User: The target is the signal recognition particle 9 kDa protein.

Target sequence: MYIEDWDEFYDKSEQLYRTDPKRTRFSFKFRHVEGKVVLKVTNDTVNLKFQTDKENDFKRIDQINSLFFRLTTEQ

Starting nanobody, numbered sequentially: EVQLLESGGGLVQPGGSLRLSCAASGRTSSIIPTGWFRQAPGKGREFVATISWILGSTYYGDSVKGRFTISRDNSKNTAYLQMNSLRAEDTAVYYCAARVAITRDDGEYGPEKYWGQGTQVTVSS

The two are predicted to dock like this:
Amino acid sequence: MYIEDWDEFYDKSEQLYRTDPKRTRFSFKFRHVEGKVVLKVTNDTVNLKFQTDKENDFKRIDQINSLFFRLTTEQ
Amino acid sequence: EVQLLESGGGLVQPGGSLRLSCAASGRTSSIIPTGWFRQAPGKGREFVATISWILGSTYYGDSVKGRFTISRDNSKNTAYLQMNSLRAEDTAVYYCAARVAITRDDGEYGPEKYWGQGTQVTVSS
Repeated sequence: MYIEDWDEFYDKSEQLYRTDPKRTRFSFKFRHVEGKVVLKVTNDTVNLKFQTDKENDFKRIDQINSLFFRLTTEQ
Repeated sequence: EVQLLESGGGLVQPGGSLRLSCAASGRTSSIIPTGWFRQAPGKGREFVATISWILGSTYYGDSVKGRFTISRDNSKNTAYLQMNSLRAEDTAVYYCAARVAITRDDGEYGPEKYWGQGTQVTVSS
């Protein structure tokens, strides 16, 4: 499921982890021809996706990575 | 086999400082330290600090913000945690965490894959 709004994607990704921490993880893929990055957060049943633009791609990758560091290292 | 080695722990008086280091050792240097968490006796794990992968943005747990500073030396594949103004409540085993370095255009980047054995920090008079 593609989510168009960053804040919604971030919040739903956190919610998915808190509901199913054992299986929830993130990944990303560069689409070099389009100059875009697709972020994915999934637990194998739910698939959340967000497509960045070139202006924000590193920022968004860093934001989701830091979110998951915090989530996985807290109780 | 890859190991994370935390160092720099010890006994310190309140108000003192310590600097923790985390370095990857073993057959590969593709493992990058990304942050720290701690666990005090009788408590769950507490997030301490992380440094973001690409832009180097730093994030801190509320209990340590303003007192602790995370940094990374990419040439040494080492992360550091400078701990200032230490308090009794900072007493804990401190763990660093690491992940596999980004080497491809795409990949799966889940929870930090490698954790060290921890280093004890004790803040007491």

Advisor: All structures and outcomes here are computed predictions, with no experimental check.

User: What does I54W/L55H do in the nanobody's CDR2?

Advisor: It is predicted to be tolerated, with no real gain. Trp54 covers the same target helix residues as isoleucine: Phe58, Ile61 and Asp62. His55 still touches the target's Lys59 but loses leucine's packing against Phe58 and Asp62. Both backbones keep hydrogen bonding to Asp62, which may cushion the change. The starting design stays.

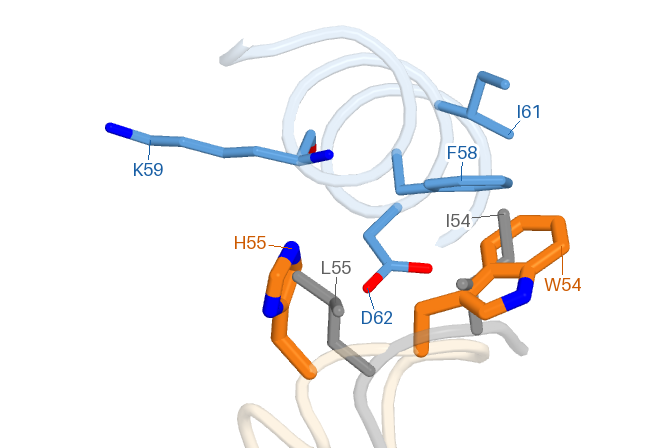
I54W/L55H beside target Phe58, Lys59, Ile61 and Asp62, with old side chains gray, new ones orange and target residues blue. Throughout, dashed lines are the polar contacts of just the one model drawn; a bond that most other predictions lack is treated as absent in the text.

User: What about S52N/Y109L?

Advisor: This candidate is predicted to bind worse. Originally, Ser52 in CDR2 hydrogen bonds to the target's Asp62, while Tyr109 in CDR3 lies against its Phe26 and Phe28. The mutant cannot be placed reliably, so neither mutation can be singled out.

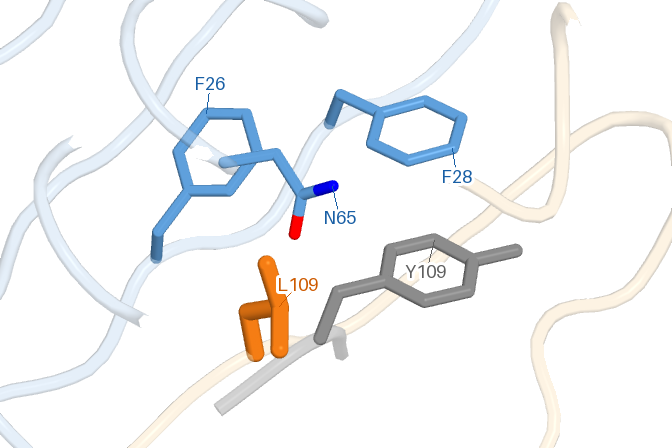
Y109L with target Phe26, Phe28 and Asn65.

User: And D106N/Y109S, both in CDR3?

Advisor: Predicted binding is essentially unchanged. Asn106 only grazes the target's Lys29, where aspartate rested. Ser109 loses contact with the target's Phe28 but keeps the backbone hydrogen bond to Phe26, suggesting that backbone pairing matters more here than the ring.

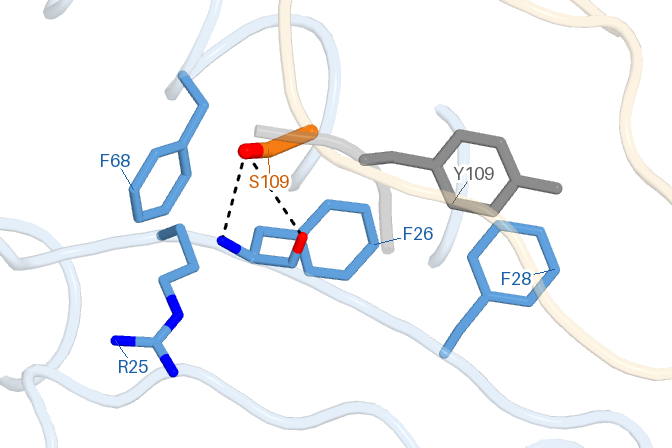
Y109S with target Arg25, Phe26, Phe28 and Phe68.

User: How does A97F/D106I fare?

Advisor: It is a poorer predicted binder. Ala97, at the base of CDR3, sits against the target's Phe69, and Asp106 against its Lys29. A ring might crowd the first site, and isoleucine removes a charge near the lysine, but no dependable pose emerges to test either idea.

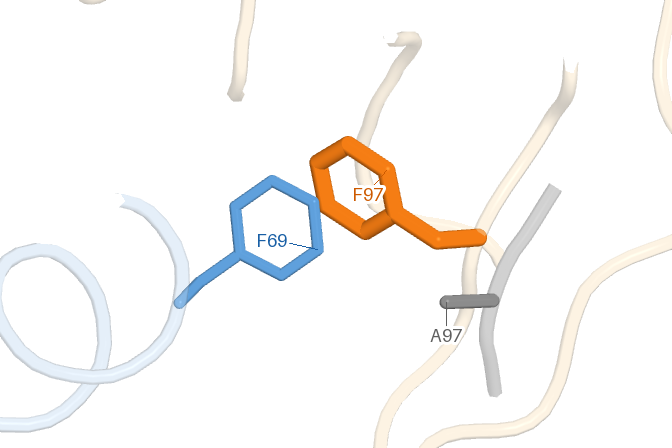
A97F with target Phe69.

User: What happens with Y109F/E112A?

Advisor: The pair is predicted to be damaging. It removes the hydroxyl from Tyr109 and trims Glu112, a CDR3 residue touching the target's Phe69. The mutant's placement is too uncertain to explain the loss, so the starting design remains the best design so far.

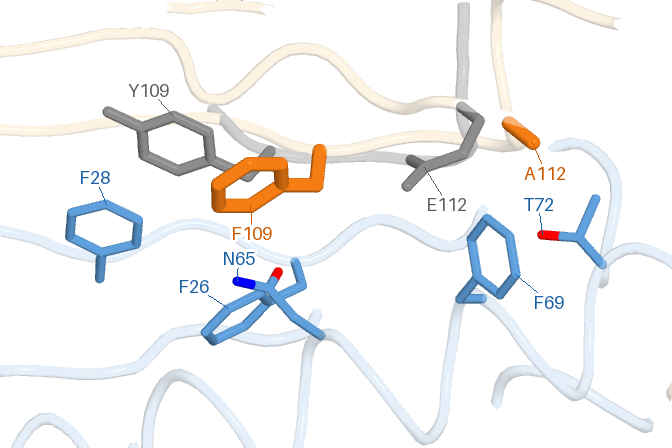
Y109F/E112A with target Phe26, Phe28, Asn65, Phe69 and Thr72.

User: What does I54W/K113F do?

Advisor: It is predicted to bind much more tightly and becomes the best design so far. Lys113 in CDR3 had no lasting target contact, whereas Phe113 lies against Phe69, Thr72 and Thr73, plausibly burying a nonpolar stretch of target helix. Trp54 keeps the target's Phe58 and Asp62 but loses Ile61. The new ring at 113 is the likelier contributor, though it is not tested alone. CDR3 also shifts along the target's strand, so Tyr109 now pairs with the backbone of Phe28.

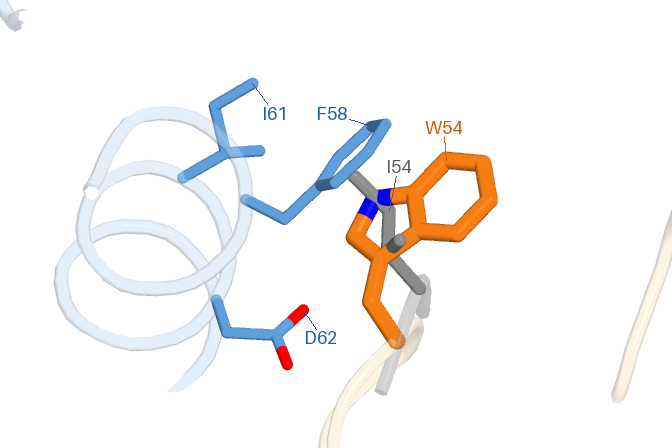
I54W with target Phe58, Ile61 and Asp62.

User: Building on that, what about G35I/P111Y?

Advisor: This candidate is predicted to bind far worse. Gly35 in CDR1 just brushes the target's Phe69, and Pro111 in CDR3 rests on its Phe26 and Phe28. Both replacements add considerable bulk, so crowding is conceivable, but there is no reliable pose to confirm it.

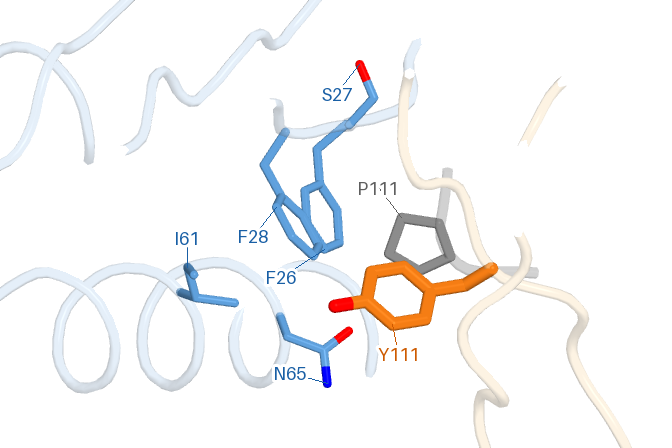
P111Y with target Phe26, Ser27, Phe28, Ile61 and Asn65.

User: And T34R/T50S?

Advisor: It is predicted to bind more weakly. Thr34 in CDR1 and Thr50 in CDR2 both meet the target's Phe69. Ser50 keeps that contact, but Arg34 hardly reaches it, and the nanobody's Trp53 leaves the target's Phe28 and Ile61. A long, charged side chain may suit this aromatic patch poorly.

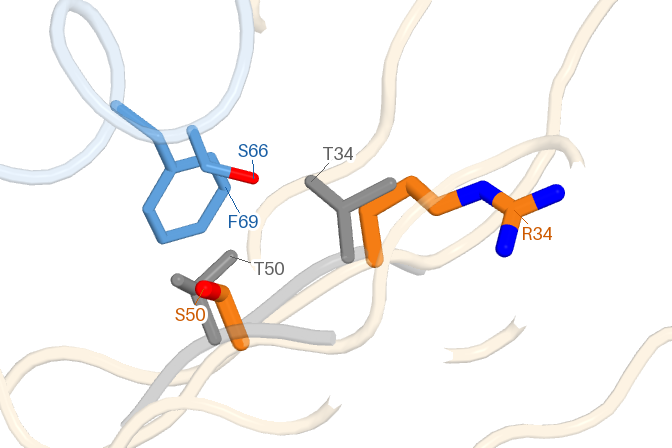
T34R/T50S with target Ser66 and Phe69.

User: How does D106Y/G107V turn out in CDR3?

Advisor: It is a much poorer predicted binder. Val107 gains packing and a backbone hydrogen bond with the target's Phe28, which glycine only skimmed. However, Tyr106 loses aspartate's hydrogen bond with the target's Lys29, and the nanobody's Trp53 loses its hold on Phe28, Ile61 and Asp62. The local gain seems to come with a costly rearrangement.

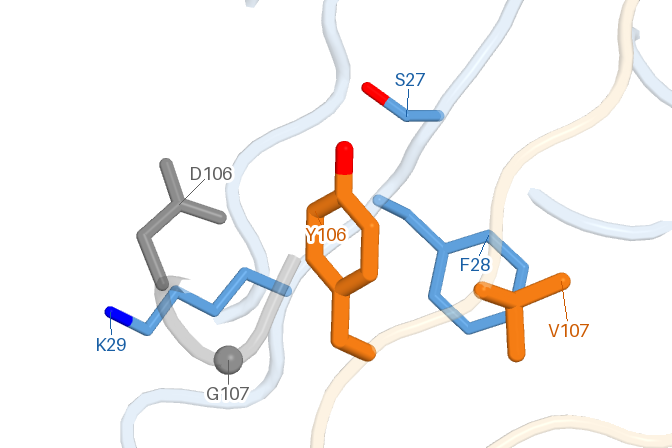
D106Y/G107V with target Ser27, Phe28 and Lys29, the old binder laid onto the new pose.

User: What about T34N/Y109F?

Advisor: Both are predicted to be tolerated together, without an advantage, so neither is kept. Asn34 meets the target's Phe69 as threonine did. Phe109 preserves the backbone bond to its Phe28 and the packing against Phe28 and Phe30, so the tyrosine hydroxyl appears dispensable in this pose.

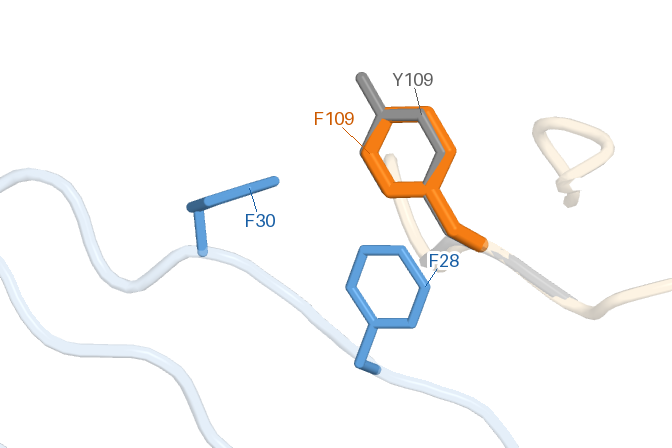
Y109F with target Phe28 and Phe30.

User: And S52Y/D106E?

Advisor: These mutations are predicted to be severely damaging. They replace Ser52, which hydrogen bonds to the target's Asp62, and Asp106, which bonds with its Lys29. Glutamate keeps the charge, while tyrosine is far larger than serine and may not fit. Without a trustworthy pose, that remains a guess.

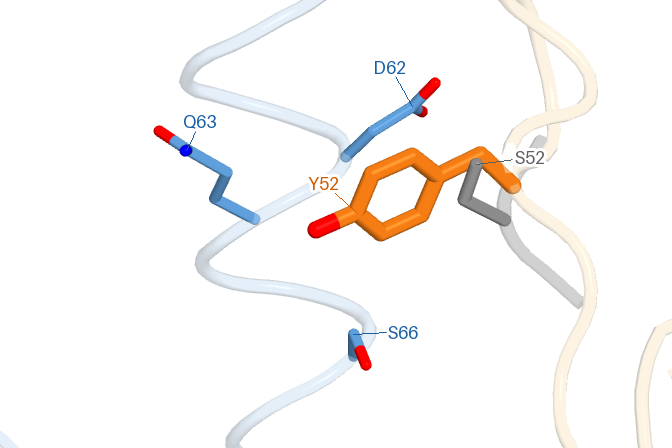
S52Y with target Asp62, Gln63 and Ser66.

User: What does Y109N/F113A do?

Advisor: It is predicted to bind worse. Ala113 gives up the ring's contacts with the target's Phe69, Thr72 and Thr73. Asn109 keeps the backbone bond to its Phe28 but loses Phe30. This fits an important role for Phe113, although both rings disappear at once.

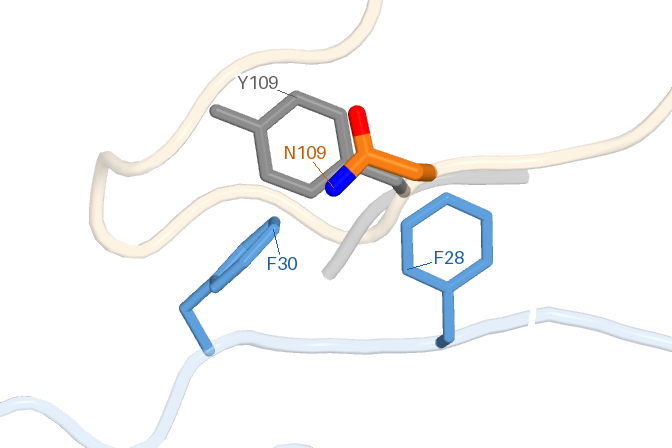
Y109N with target Phe28 and Phe30.

User: How about S52T/D106T?

Advisor: The candidate is a poorer predicted binder. Thr52 retains serine's hydrogen bond to the target's Asp62. Thr106 loses the bond with its Lys29, and the nanobody's Glu108 loses one to the target's Ser27. The visible losses are along the strand, though threonine's extra methyl at 52 could also contribute.

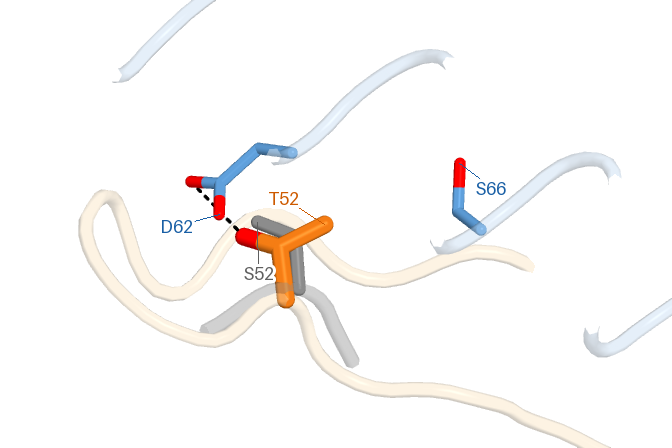
S52T with target Asp62 and Ser66.

User: And G35F/S52R?

Advisor: It is predicted to bind far more weakly. Large side chains replace small ones beside the target's Phe69 and Asp62. Arginine could in principle pair with that aspartate, but no convincing pose appears, perhaps for lack of room. I54W/K113F remains the best design so far.

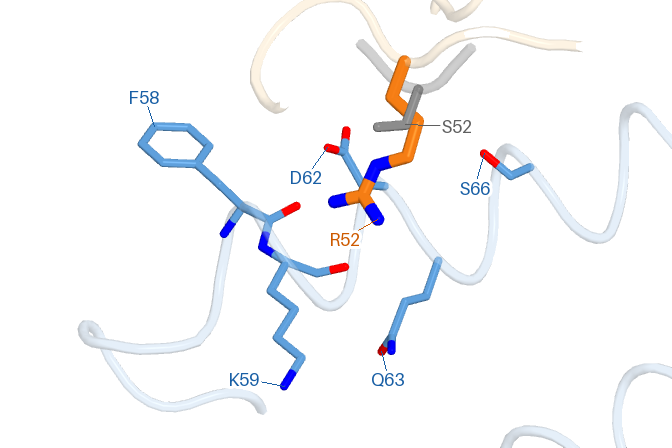
S52R with target Phe58, Lys59, Asp62, Gln63 and Ser66, the variant laid onto the earlier design's pose.

User: What happens with I32L/P33L in CDR1?

Advisor: The pair is predicted to be advantageous and is carried forward. Neither original residue touched the target consistently. Leu32 now reaches the target's Phe28, and Leu33 lies along Asn65, Ser66 and Phe69. The leucines plausibly bury nonpolar surface between strand and helix, outweighing the contacts that the nanobody's Trp53 loses. Its Trp54 also ends up without a stable contact.

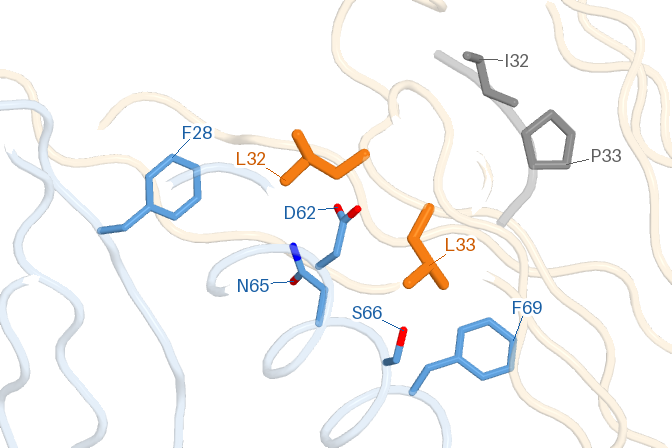
I32L/P33L with target Phe28, Asp62, Asn65, Ser66 and Phe69, the old binder laid onto the new pose.

User: From there, what does R99A/P111L do in CDR3?

Advisor: It is predicted to bind worse. Arg99 hydrogen bonds to the target's Asn65 and lies against Phe68 and Phe69, and alanine loses all of this. Leu111 keeps proline's contacts with the target's Phe26 and Asn65 but misses Phe28. Losing the arginine's reach looks like the larger cost.

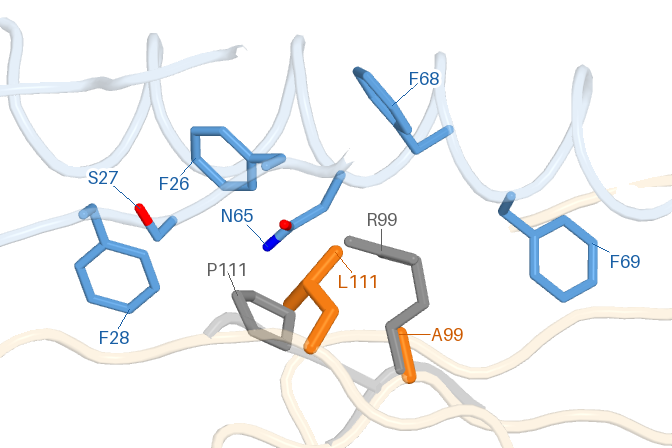
R99A/P111L with target Phe26, Ser27, Phe28, Asn65, Phe68 and Phe69.

User: And W54R/P111L?

Advisor: This candidate is a better predicted binder and becomes the best design so far. Arg54 meets the target's Phe58, which tryptophan no longer held, and arginine can lie favorably against an aromatic ring. Leu111 touches the target's Phe26, Phe28 and Asn65 as proline did, and the nanobody's Thr50 gains a hydrogen bond to Ser66. Neither mutation is isolated, but the result suggests that R99A was the problem in the previous candidate.

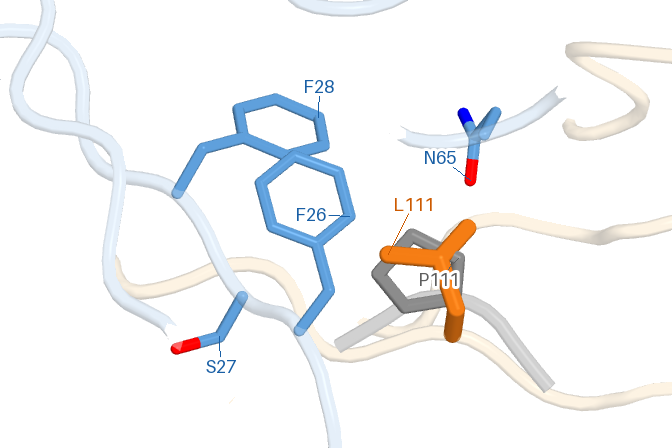
P111L with target Phe26, Ser27, Phe28 and Asn65.

User: What about R99H/Y109V?

Advisor: It is predicted to bind about equally well and is not kept. His99 reproduces arginine's hydrogen bond to the target's Asn65 and its packing against Phe68 and Phe69, so reach and polarity may matter more than charge. Val109 loses the target's Phe30 but preserves the backbone bond to Phe28.

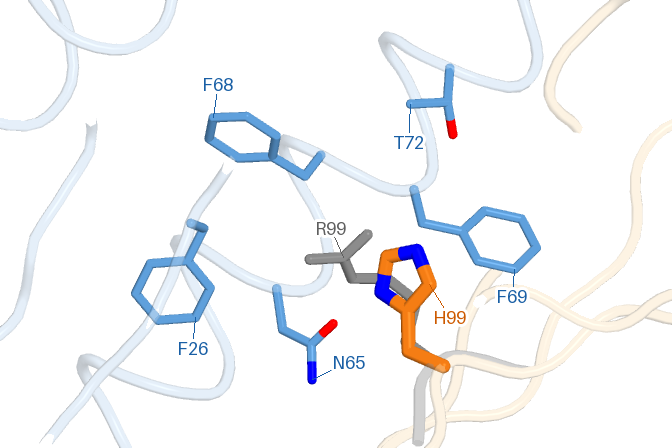
R99H with target Phe26, Asn65, Phe68, Phe69 and Thr72.

User: Which design is best overall?

Advisor: The one carrying I32L/P33L/I54R/P111L/K113F relative to the start. It is predicted to bind much better than the starting nanobody, with a confidently modelled interface.

Final sequence: EVQLLESGGGLVQPGGSLRLSCAASGRTSSILLTGWFRQAPGKGREFVATISWRLGSTYYGDSVKGRFTISRDNSKNTAYLQMNSLRAEDTAVYYCAARVAITRDDGEYGLEFYWGQGTQVTVSS

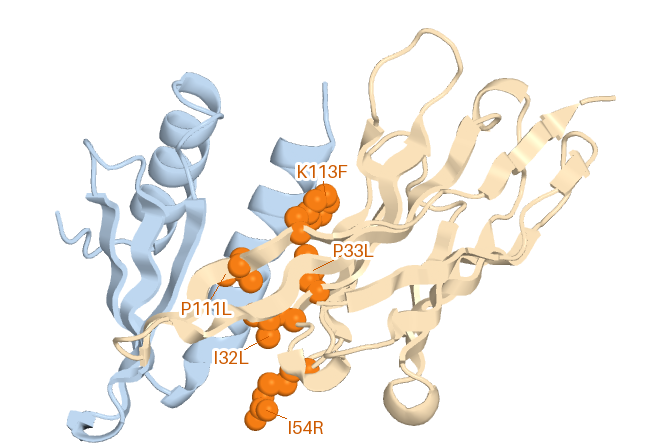
The final complex, with the target pale blue, the binder pale orange and side chains that differ from the start as orange spheres.

User: What does this target want from a binder?

Advisor: The predictions favor nonpolar cover over the target's exposed phenylalanines. Its Phe69 is the hub, surrounded by the nanobody's Leu33, Phe47, Thr50, Ala97, Arg99 and Phe113. An aromatic ring at 113 and leucines at 32 and 33 accompany improvements. Position 99 appears to need a side chain that reaches the target's Phe68 and Phe69 while hydrogen bonding to Asn65, as arginine and histidine do.

Along the target's strand, the predictions favor backbone pairing through nanobody position 109, where several side chains are tolerated, with Leu111 covering the target's Phe26 and Phe28. Nanobody Asp106 and Glu108 add polar links to the target's Lys29, Ser27 and Lys40. On the helix, they favor a small serine at nanobody position 52 bonding to the target's Asp62, with Arg54 and Leu55 against its Phe58.

They disfavor bulk at nanobody positions 35, 52, 97 and 107, alanine at 99 or 113, and most replacements of Asp106. Each of these comes from paired mutations, so the individual costs remain uncertain.